# Edge strand and helix: a minibinder against a FeoA-like domain

Target, a ferrous iron transporter FeoA-like domain-containing protein from Gammaproteobacteria: MQSRTLAQVSPGHRVRLVSIRGDRALSRRLLALGLTVGNEVEVLHSRKGDVIVGRGGNRLALGHDIADRVVIEELG

Starting binder, 90 residues: SWILTVNYNGKPAADEADVEDRVFLETAIKLKDKGPITDEDIEEELDDMMEDLKEKFPDISEKKLKRLRKKWRKALKALASGEDEIEVDQ

The site is an exposed strand edge, target Arg59 to Leu62, and the surfaces flanking it. The binder's first strand pairs with this edge. Its first helix crosses target Leu44, Ile52 and Ala61, while binder Ile3 faces target Leu33, Leu62 and Ile66.

All structures and outcomes here come from computational prediction, and none is measured. Each mutant is built on and compared with the parent, meaning the best design so far. Residues belong to the binder unless marked as the target's.

## The first helix and the N-terminus

As far as binding the target goes, the combination of p.Asp18Thr, p.Leu25Ala and p.Glu85Leu is predicted to be strongly detrimental. In the parent, Leu25 rests against target Ile52, Arg59 and Leu60, while Asp18 and Glu85 form salt bridges to target Arg59 and Arg29, respectively. The mutant cannot be placed reliably on the target. Lost bulk and lost charge pairing could both contribute.

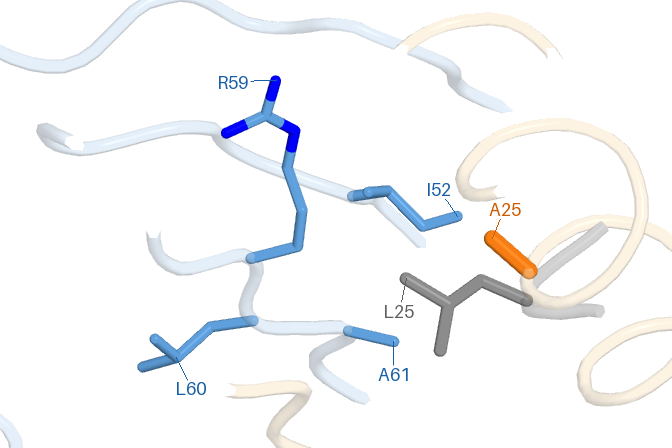
The p.Leu25Ala edit, with the old side chain gray, the new one orange, and target Ile52, Arg59, Leu60 and Ala61 blue. Dashes in these pictures mark polar contacts in a single prediction; only those that persist from model to model count as bonds in the text.

When p.Trp2His is evaluated for its effect on binding, the computed call is very unfavorable. Trp2 spreads over target Asp50, Ala61, Leu62 and Gly63, making a backbone hydrogen bond to the last of these. With histidine, no convincing complex emerges. The smaller, more polar ring probably cannot cover the surface that the indole does.

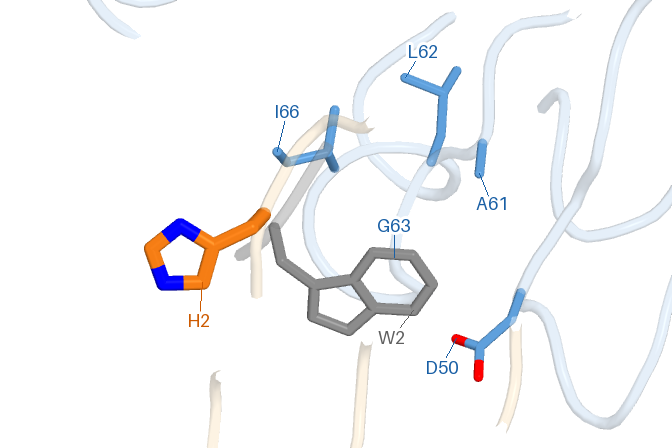
The p.Trp2His edit beside target Asp50, Ala61, Leu62 and Gly63.

For the mutant with p.Tyr8Val, p.Arg22Glu and p.Ile29Lys, we'd expect binding to be much weaker than the parent's. Tyr8 only grazes target Asn58, Arg22 hydrogen-bonds to the backbone of target Leu44, and Ile29 nestles among target Arg47, Asp50, Ile52 and Ala61. The mutant's docking is uncertain. Lysine is a plausible culprit, bringing positive charge into a partly nonpolar patch beside an arginine, but its effect is not isolated.

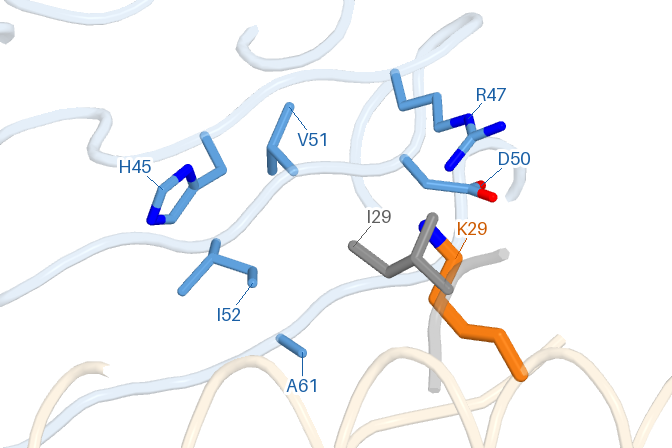
The p.Ile29Lys edit among target Arg47, Asp50, Ile52 and Ala61.

## The paired strand and the loop after it

According to the prediction, p.Ala13Pro makes the binder better at holding the target. Ala13 has no lasting contact, whereas proline lies against target Arg59. Nearby, Tyr8 gains a backbone hydrogen bond to target Gly57 and packing with target Gly57 and Asn58, though Asp18 stops packing against target Arg59. Proline restricts the backbone, so it may hold this loop in a shape that suits the target. This mutant becomes the parent.

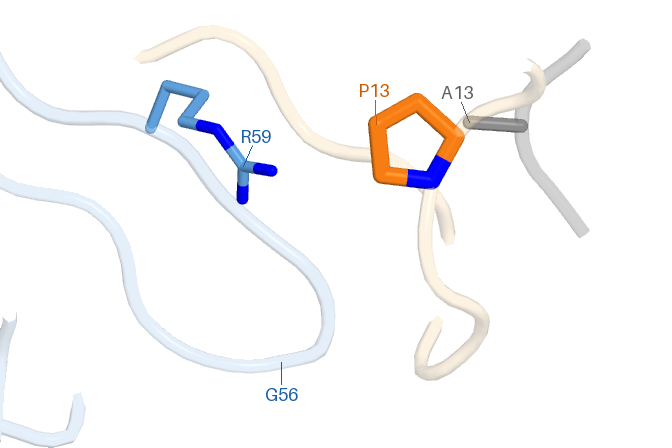
The p.Ala13Pro edit near target Gly56 and Arg59.

For binding, p.Ser1Val with p.Val6His and p.Asn7His is modelled as highly detrimental. The parent's Ser1 backbone hydrogen-bonds to target Asp65, Val6 pairs with the backbone of target Arg59, and Asn7 brushes target Gly57 and Asn58. No dependable arrangement is found for the mutant. Valine favors strands, so its loss from position 6 may unsettle the pairing, although the other edits could matter as much.

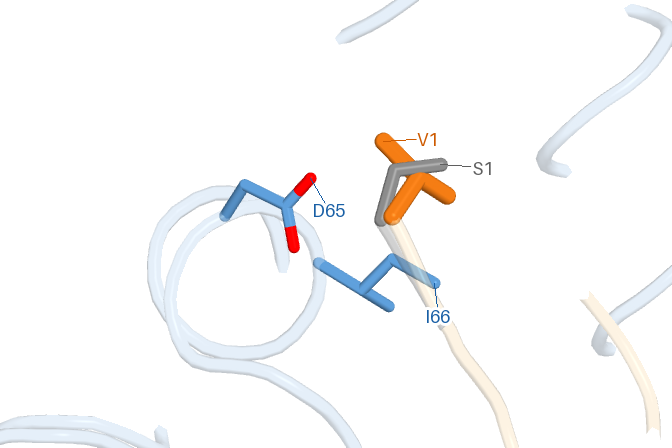
The p.Ser1Val edit next to target Asp65 and Ile66.

Evaluated together, p.Thr5Val, p.Tyr8Asn and p.Arg22Met get a favorable binding prediction. Val5, like threonine, touches the target only lightly. Asn8 gives up tyrosine's packing against target Asn58 and Arg59 but makes hydrogen bonds with target Gly57 and Asn58. Met22 loses arginine's hydrogen bond and lies across target Leu44 and Ile52, as Glu26 leaves the latter. A flexible nonpolar chain seems well suited to those aliphatic residues, but credit belongs to the set, which is carried forward.

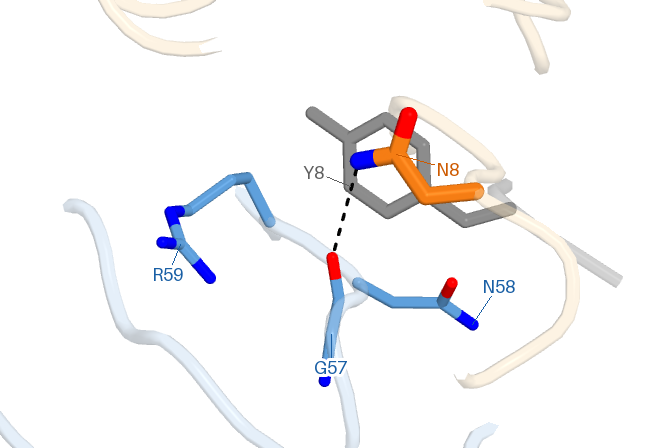
The p.Tyr8Asn edit beside target Gly57, Asn58 and Arg59.

## Along the helix face and its neighboring loop

With p.Asp18Ala and p.Asp33Glu, we'd expect stronger binding than the parent's. Ala18 gives up the salt bridge to target Arg59, which therefore looks dispensable. Glu33 keeps aspartate's bridges to target Arg47 and Lys48, perhaps reaching them more easily with its extra methylene. Elsewhere, Val5 settles against target Leu60 and Pro13 against target Gly57, while Asn8 loses its hydrogen bond to that glycine. Both edits join the parent, their separate effects unknown.

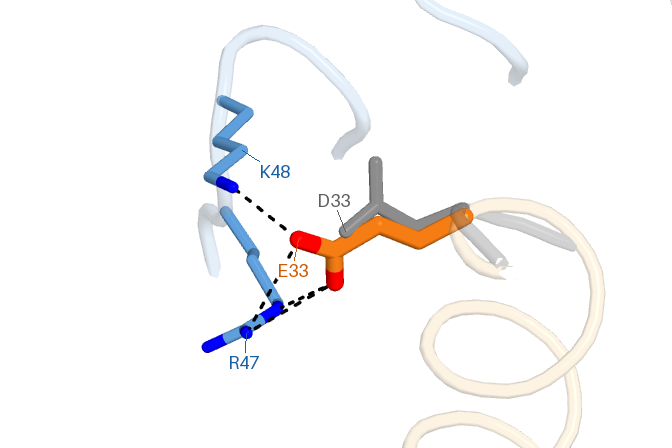
The p.Asp33Glu edit facing target Arg47 and Lys48.

The prediction has p.Pro12Ser plus p.Val23Ile making the binder worse at holding the target. Position 12 skims target Gly57 either way, and neither residue at 23 makes a persistent contact. Asn8 even regains its hydrogen bond to target Gly57, so the contacts do not explain the decline. A looser loop without proline is one possibility.

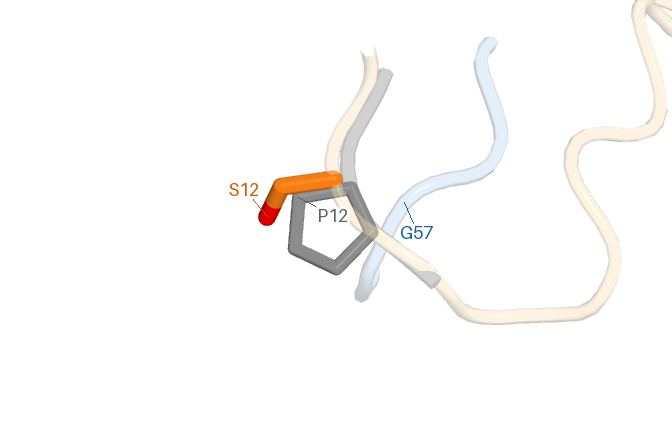
The p.Pro12Ser edit near target Gly57.

As far as binding goes, p.Leu25Val alone is predicted to be severely detrimental. Leu25 sits against target Ile52 and Arg59, and with valine the binder has no well-defined placement. Both side chains are hydrophobic, so shape is the likely issue: valine is shorter, and its β-branch is less comfortable in a helix. A need for reach would also fit the earlier mutant containing Ala25.

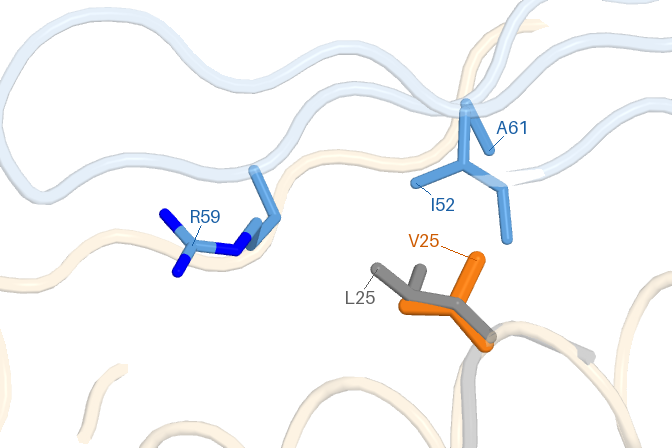
The p.Leu25Val edit with target Ile52, Arg59 and Ala61.

The computed binding call on p.Lys11Leu, p.Glu26Asp and p.Glu85Leu is very unfavorable. Position 11 remains in glancing contact with target Gly57, and Asp26 hydrogen-bonds to target His45 where glutamate packs against it. Leu85 exchanges the salt bridge to target Arg29 for contact with target Leu33, while Asp84 switches from a backbone hydrogen bond to a salt bridge with that arginine. Both mutants with Leu85 fare badly, hinting that the acid matters, though neither tests it alone.

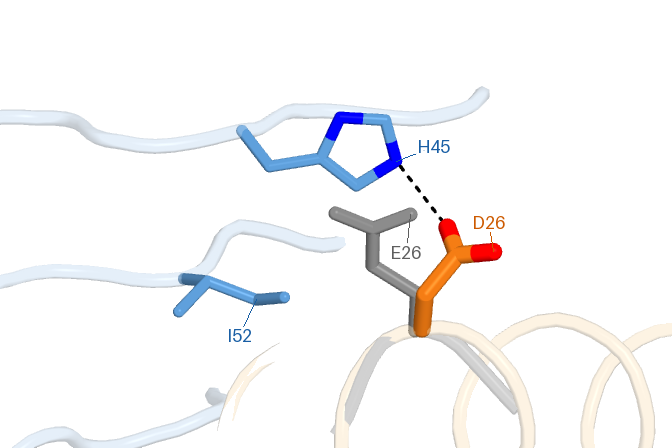
The p.Glu26Asp edit near target His45 and Ile52.

For p.Pro12Ser with p.Glu16Gln, we'd expect binding to be weaker than the parent's. Ser12 again just reaches target Gly57, Asn8 again recovers its hydrogen bond there, and position 16 has no stable contact before or after. The contacts offer no explanation, but losing Pro12 is common to this mutant and the earlier Ser12 one.

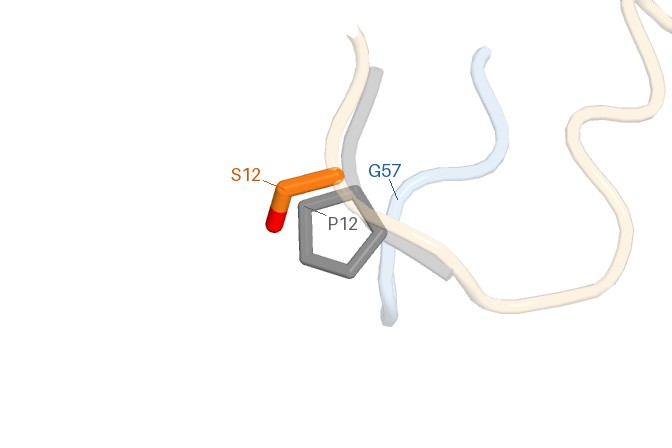
Target Gly57 alongside the p.Pro12Ser edit.

According to the prediction, p.Leu4Trp, p.Met22Trp and p.Leu25Val make the binder far worse at holding the target. In the parent, Leu4 pairs with the backbone of target Ala61, and Met22 and Leu25 together cover target Leu44, Ile52 and Arg59. The mutant yields no trustworthy complex. Since Val25 does that by itself, we learn little about either tryptophan.

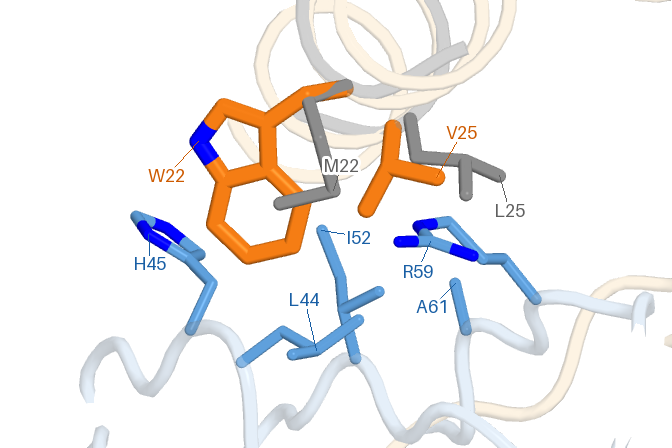
The p.Met22Trp and p.Leu25Val edits laid onto the parent's pose, with target Leu44, His45, Ile52, Arg59 and Ala61.

## Around the target's glycine turn and strand edge

In terms of predicted binding, p.Val5Ile with p.Val6Gln and p.Met22Thr is strongly detrimental. Ile5 keeps valine's contacts with target Leu33 and Leu60, and Gln6 keeps the backbone bond to target Arg59 while adding packing. Thr22, however, loses target Leu44 and Ile52 and scarcely reaches target Arg59. Asp84 also loses its backbone bond to target Arg29. Gains at Leu4, Asn8 and Glu26 do not compensate, and the uncovered hydrophobic patch is a reasonable, unproven cause.

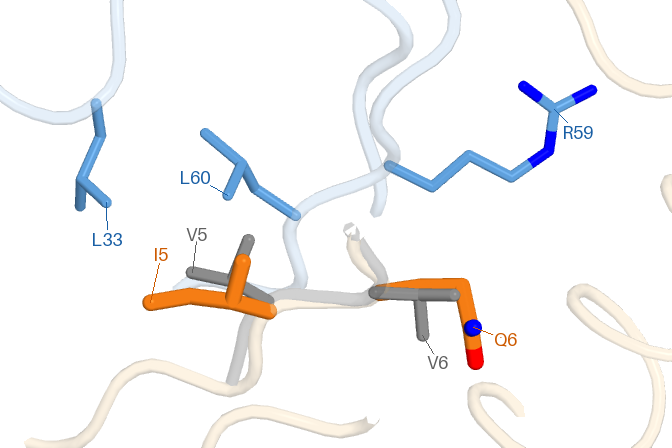
The p.Val5Ile and p.Val6Gln edits beside target Leu33, Arg59 and Leu60.

When p.Asp15Gly, p.Glu16Gln and p.Val23Ile are evaluated for binding, the predicted effect is favorable. None of these positions holds a target contact before or after, so the effect looks indirect. Asn8 now bonds to the backbone of target Gly57 through both its main chain and side chain, and Pro12 meets target Gly56. Lost in exchange are Asn8's bond to target Asn58, Pro13's contact with target Gly57 and Trp2's with target Leu62. Glycine's flexibility or the reduced negative charge may let the loop reseat. All three edits enter the parent.

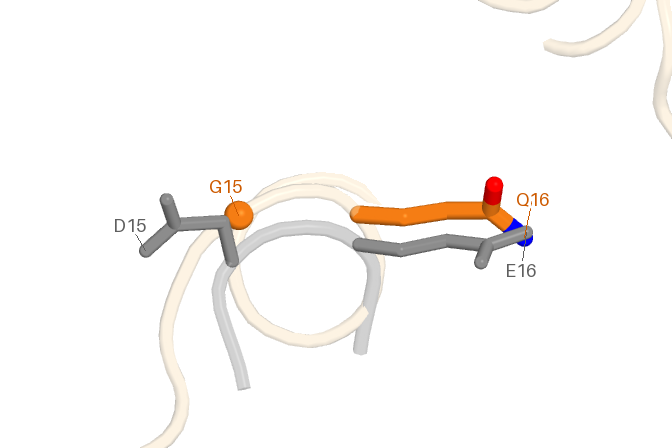
The p.Asp15Gly and p.Glu16Gln edits, with no target residue close enough to draw.

For p.Pro13Ala, p.Met22Glu and p.Ile29Asp together, we'd expect far weaker binding than the parent's. They remove the proline lying against target Arg59 and put acids where Met22 and Ile29 cover target Leu44, Ile52 and Ala61. How the mutant would dock is unresolved. Burying carboxylates is costly, and target Asp50 could repel Asp29. The mutant also undoes the helpful proline edit.

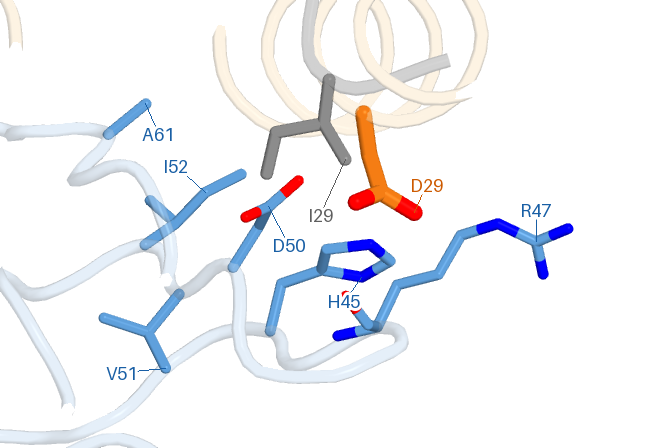
The p.Ile29Asp edit laid onto the parent's pose, among target Arg47, Asp50, Ile52 and Ala61.

As modelled, p.Val5Ala plus p.Asn8Phe leaves the binder much worse at holding the target. Alanine only brushes target Leu33 and Leu60, where valine packs. Phe8 lies against target Leu33 and Asn58, and asparagine's hydrogen bonds to target Gly57 disappear. The new aromatic contact, even with Trp2 back on target Leu62, apparently cannot offset these losses.

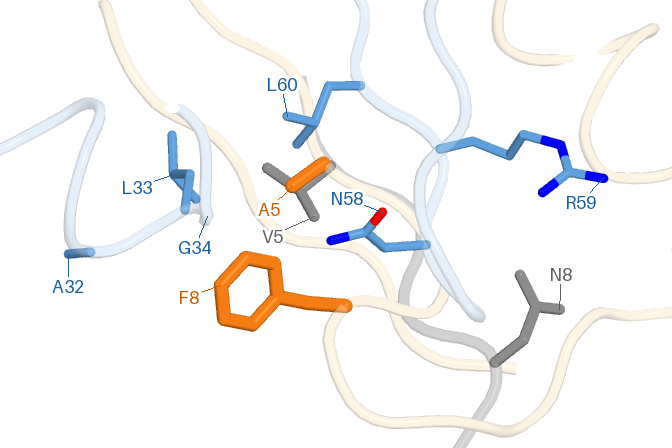
The p.Asn8Phe and p.Val5Ala edits near target Leu33, Asn58, Arg59 and Leu60, with the parent laid onto the new pose.

Where binding is concerned, p.Glu26Trp, p.Ile29Arg and p.Glu85Asp are predicted to be very detrimental together. Trp26 adds target Arg47 to the existing contact with target His45, and Asp85 preserves the bridge to target Arg29. Arg29 of the binder gains a salt bridge to target Asp50, but abandons target Ile52 and Ala61 and sits near the like-charged target Arg47. Glu33 loses its bridge to that arginine, and Met22 leaves target Leu44. Repulsion and lost packing plausibly outweigh the new ion pair.

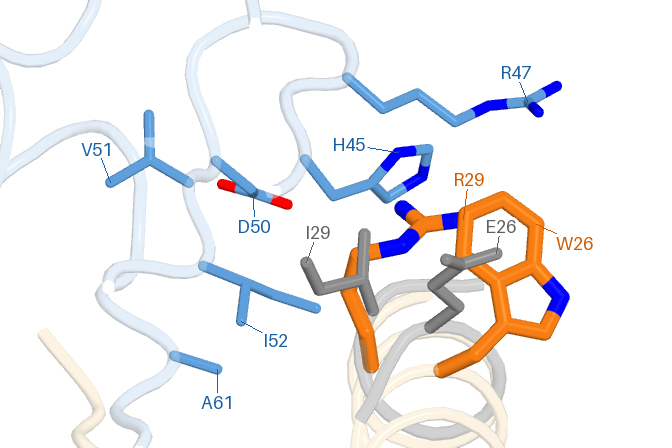
The p.Ile29Arg and p.Glu26Trp edits with target His45, Arg47, Asp50, Ile52 and Ala61.

Evaluated alone, p.Leu4His gets a strongly unfavorable binding prediction. Histidine retains the backbone bond to target Ala61 and even adds packing there, so the local contacts do not explain it. Farther away, Asn8 swaps its main-chain bond from target Gly57 to target Asn58, Pro12 leaves target Gly56, and Asp84 loses its backbone bond to target Arg29. Leucine may support the binder's own packing and thereby position these segments.

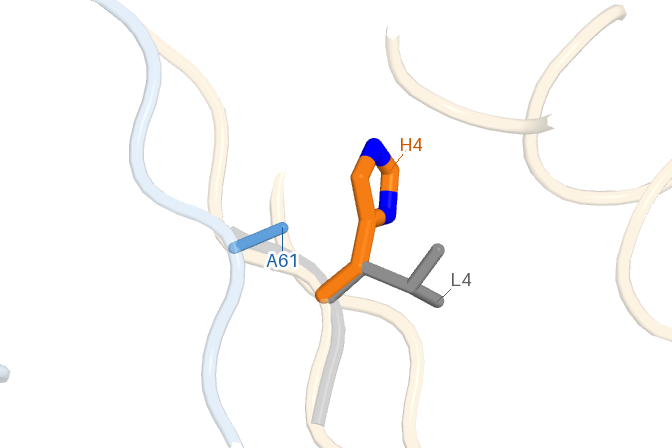
The p.Leu4His edit beside target Ala61.

## The interface as a whole

The best design overall carries p.Thr5Val, p.Tyr8Asn, p.Ala13Pro, p.Asp15Gly, p.Glu16Gln, p.Asp18Ala, p.Arg22Met, p.Val23Ile and p.Asp33Glu. It is predicted to bind far better than the start, with a confidently modelled interface.

Its sequence: SWILVVNNNGKPPAGQAAVEDMIFLETAIKLKEKGPITDEDIEEELDDMMEDLKEKFPDISEKKLKRLRKKWRKALKALASGEDEIEVDQ

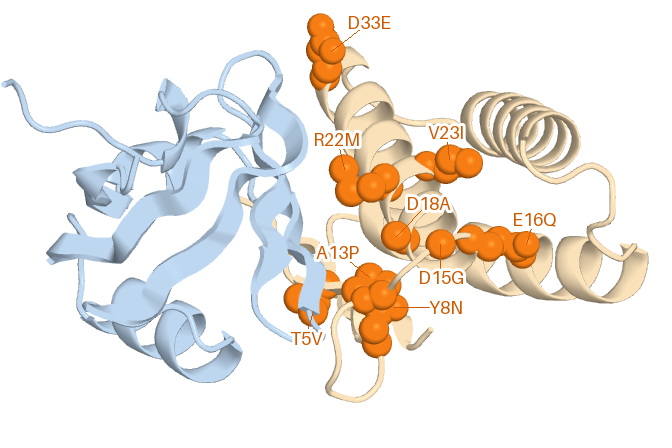
The final complex, with the target pale blue, the binder pale orange and side chains that differ from the start as orange spheres.

The predictions favor a strand that pairs with target Ala61 and Arg59 through Leu4 and Val6, supported by a large aromatic at 2 and aliphatic side chains at 3 and 5. In the following loop they favor Pro13 against target Arg59 and, less certainly, Asn8 and Pro12 at the target's glycine turn.

On the helix, they favor nonpolar side chains with enough reach to surround target Ile52: Met22, Leu25 and Ile29. Acids suit the rim, with Glu33 facing target Arg47 and Lys48, and Asp84 and Glu85 facing target Arg29.

The clearest things to avoid, each tested alone, are histidine at 2 or 4 and valine at 25. Combined edits also argue against charge at 29, glutamate or threonine at 22, serine at 12 and leucine at 85. Overall, the predictions favor keeping the central hydrophobic patch covered and the loop seated over adding contacts at their expense.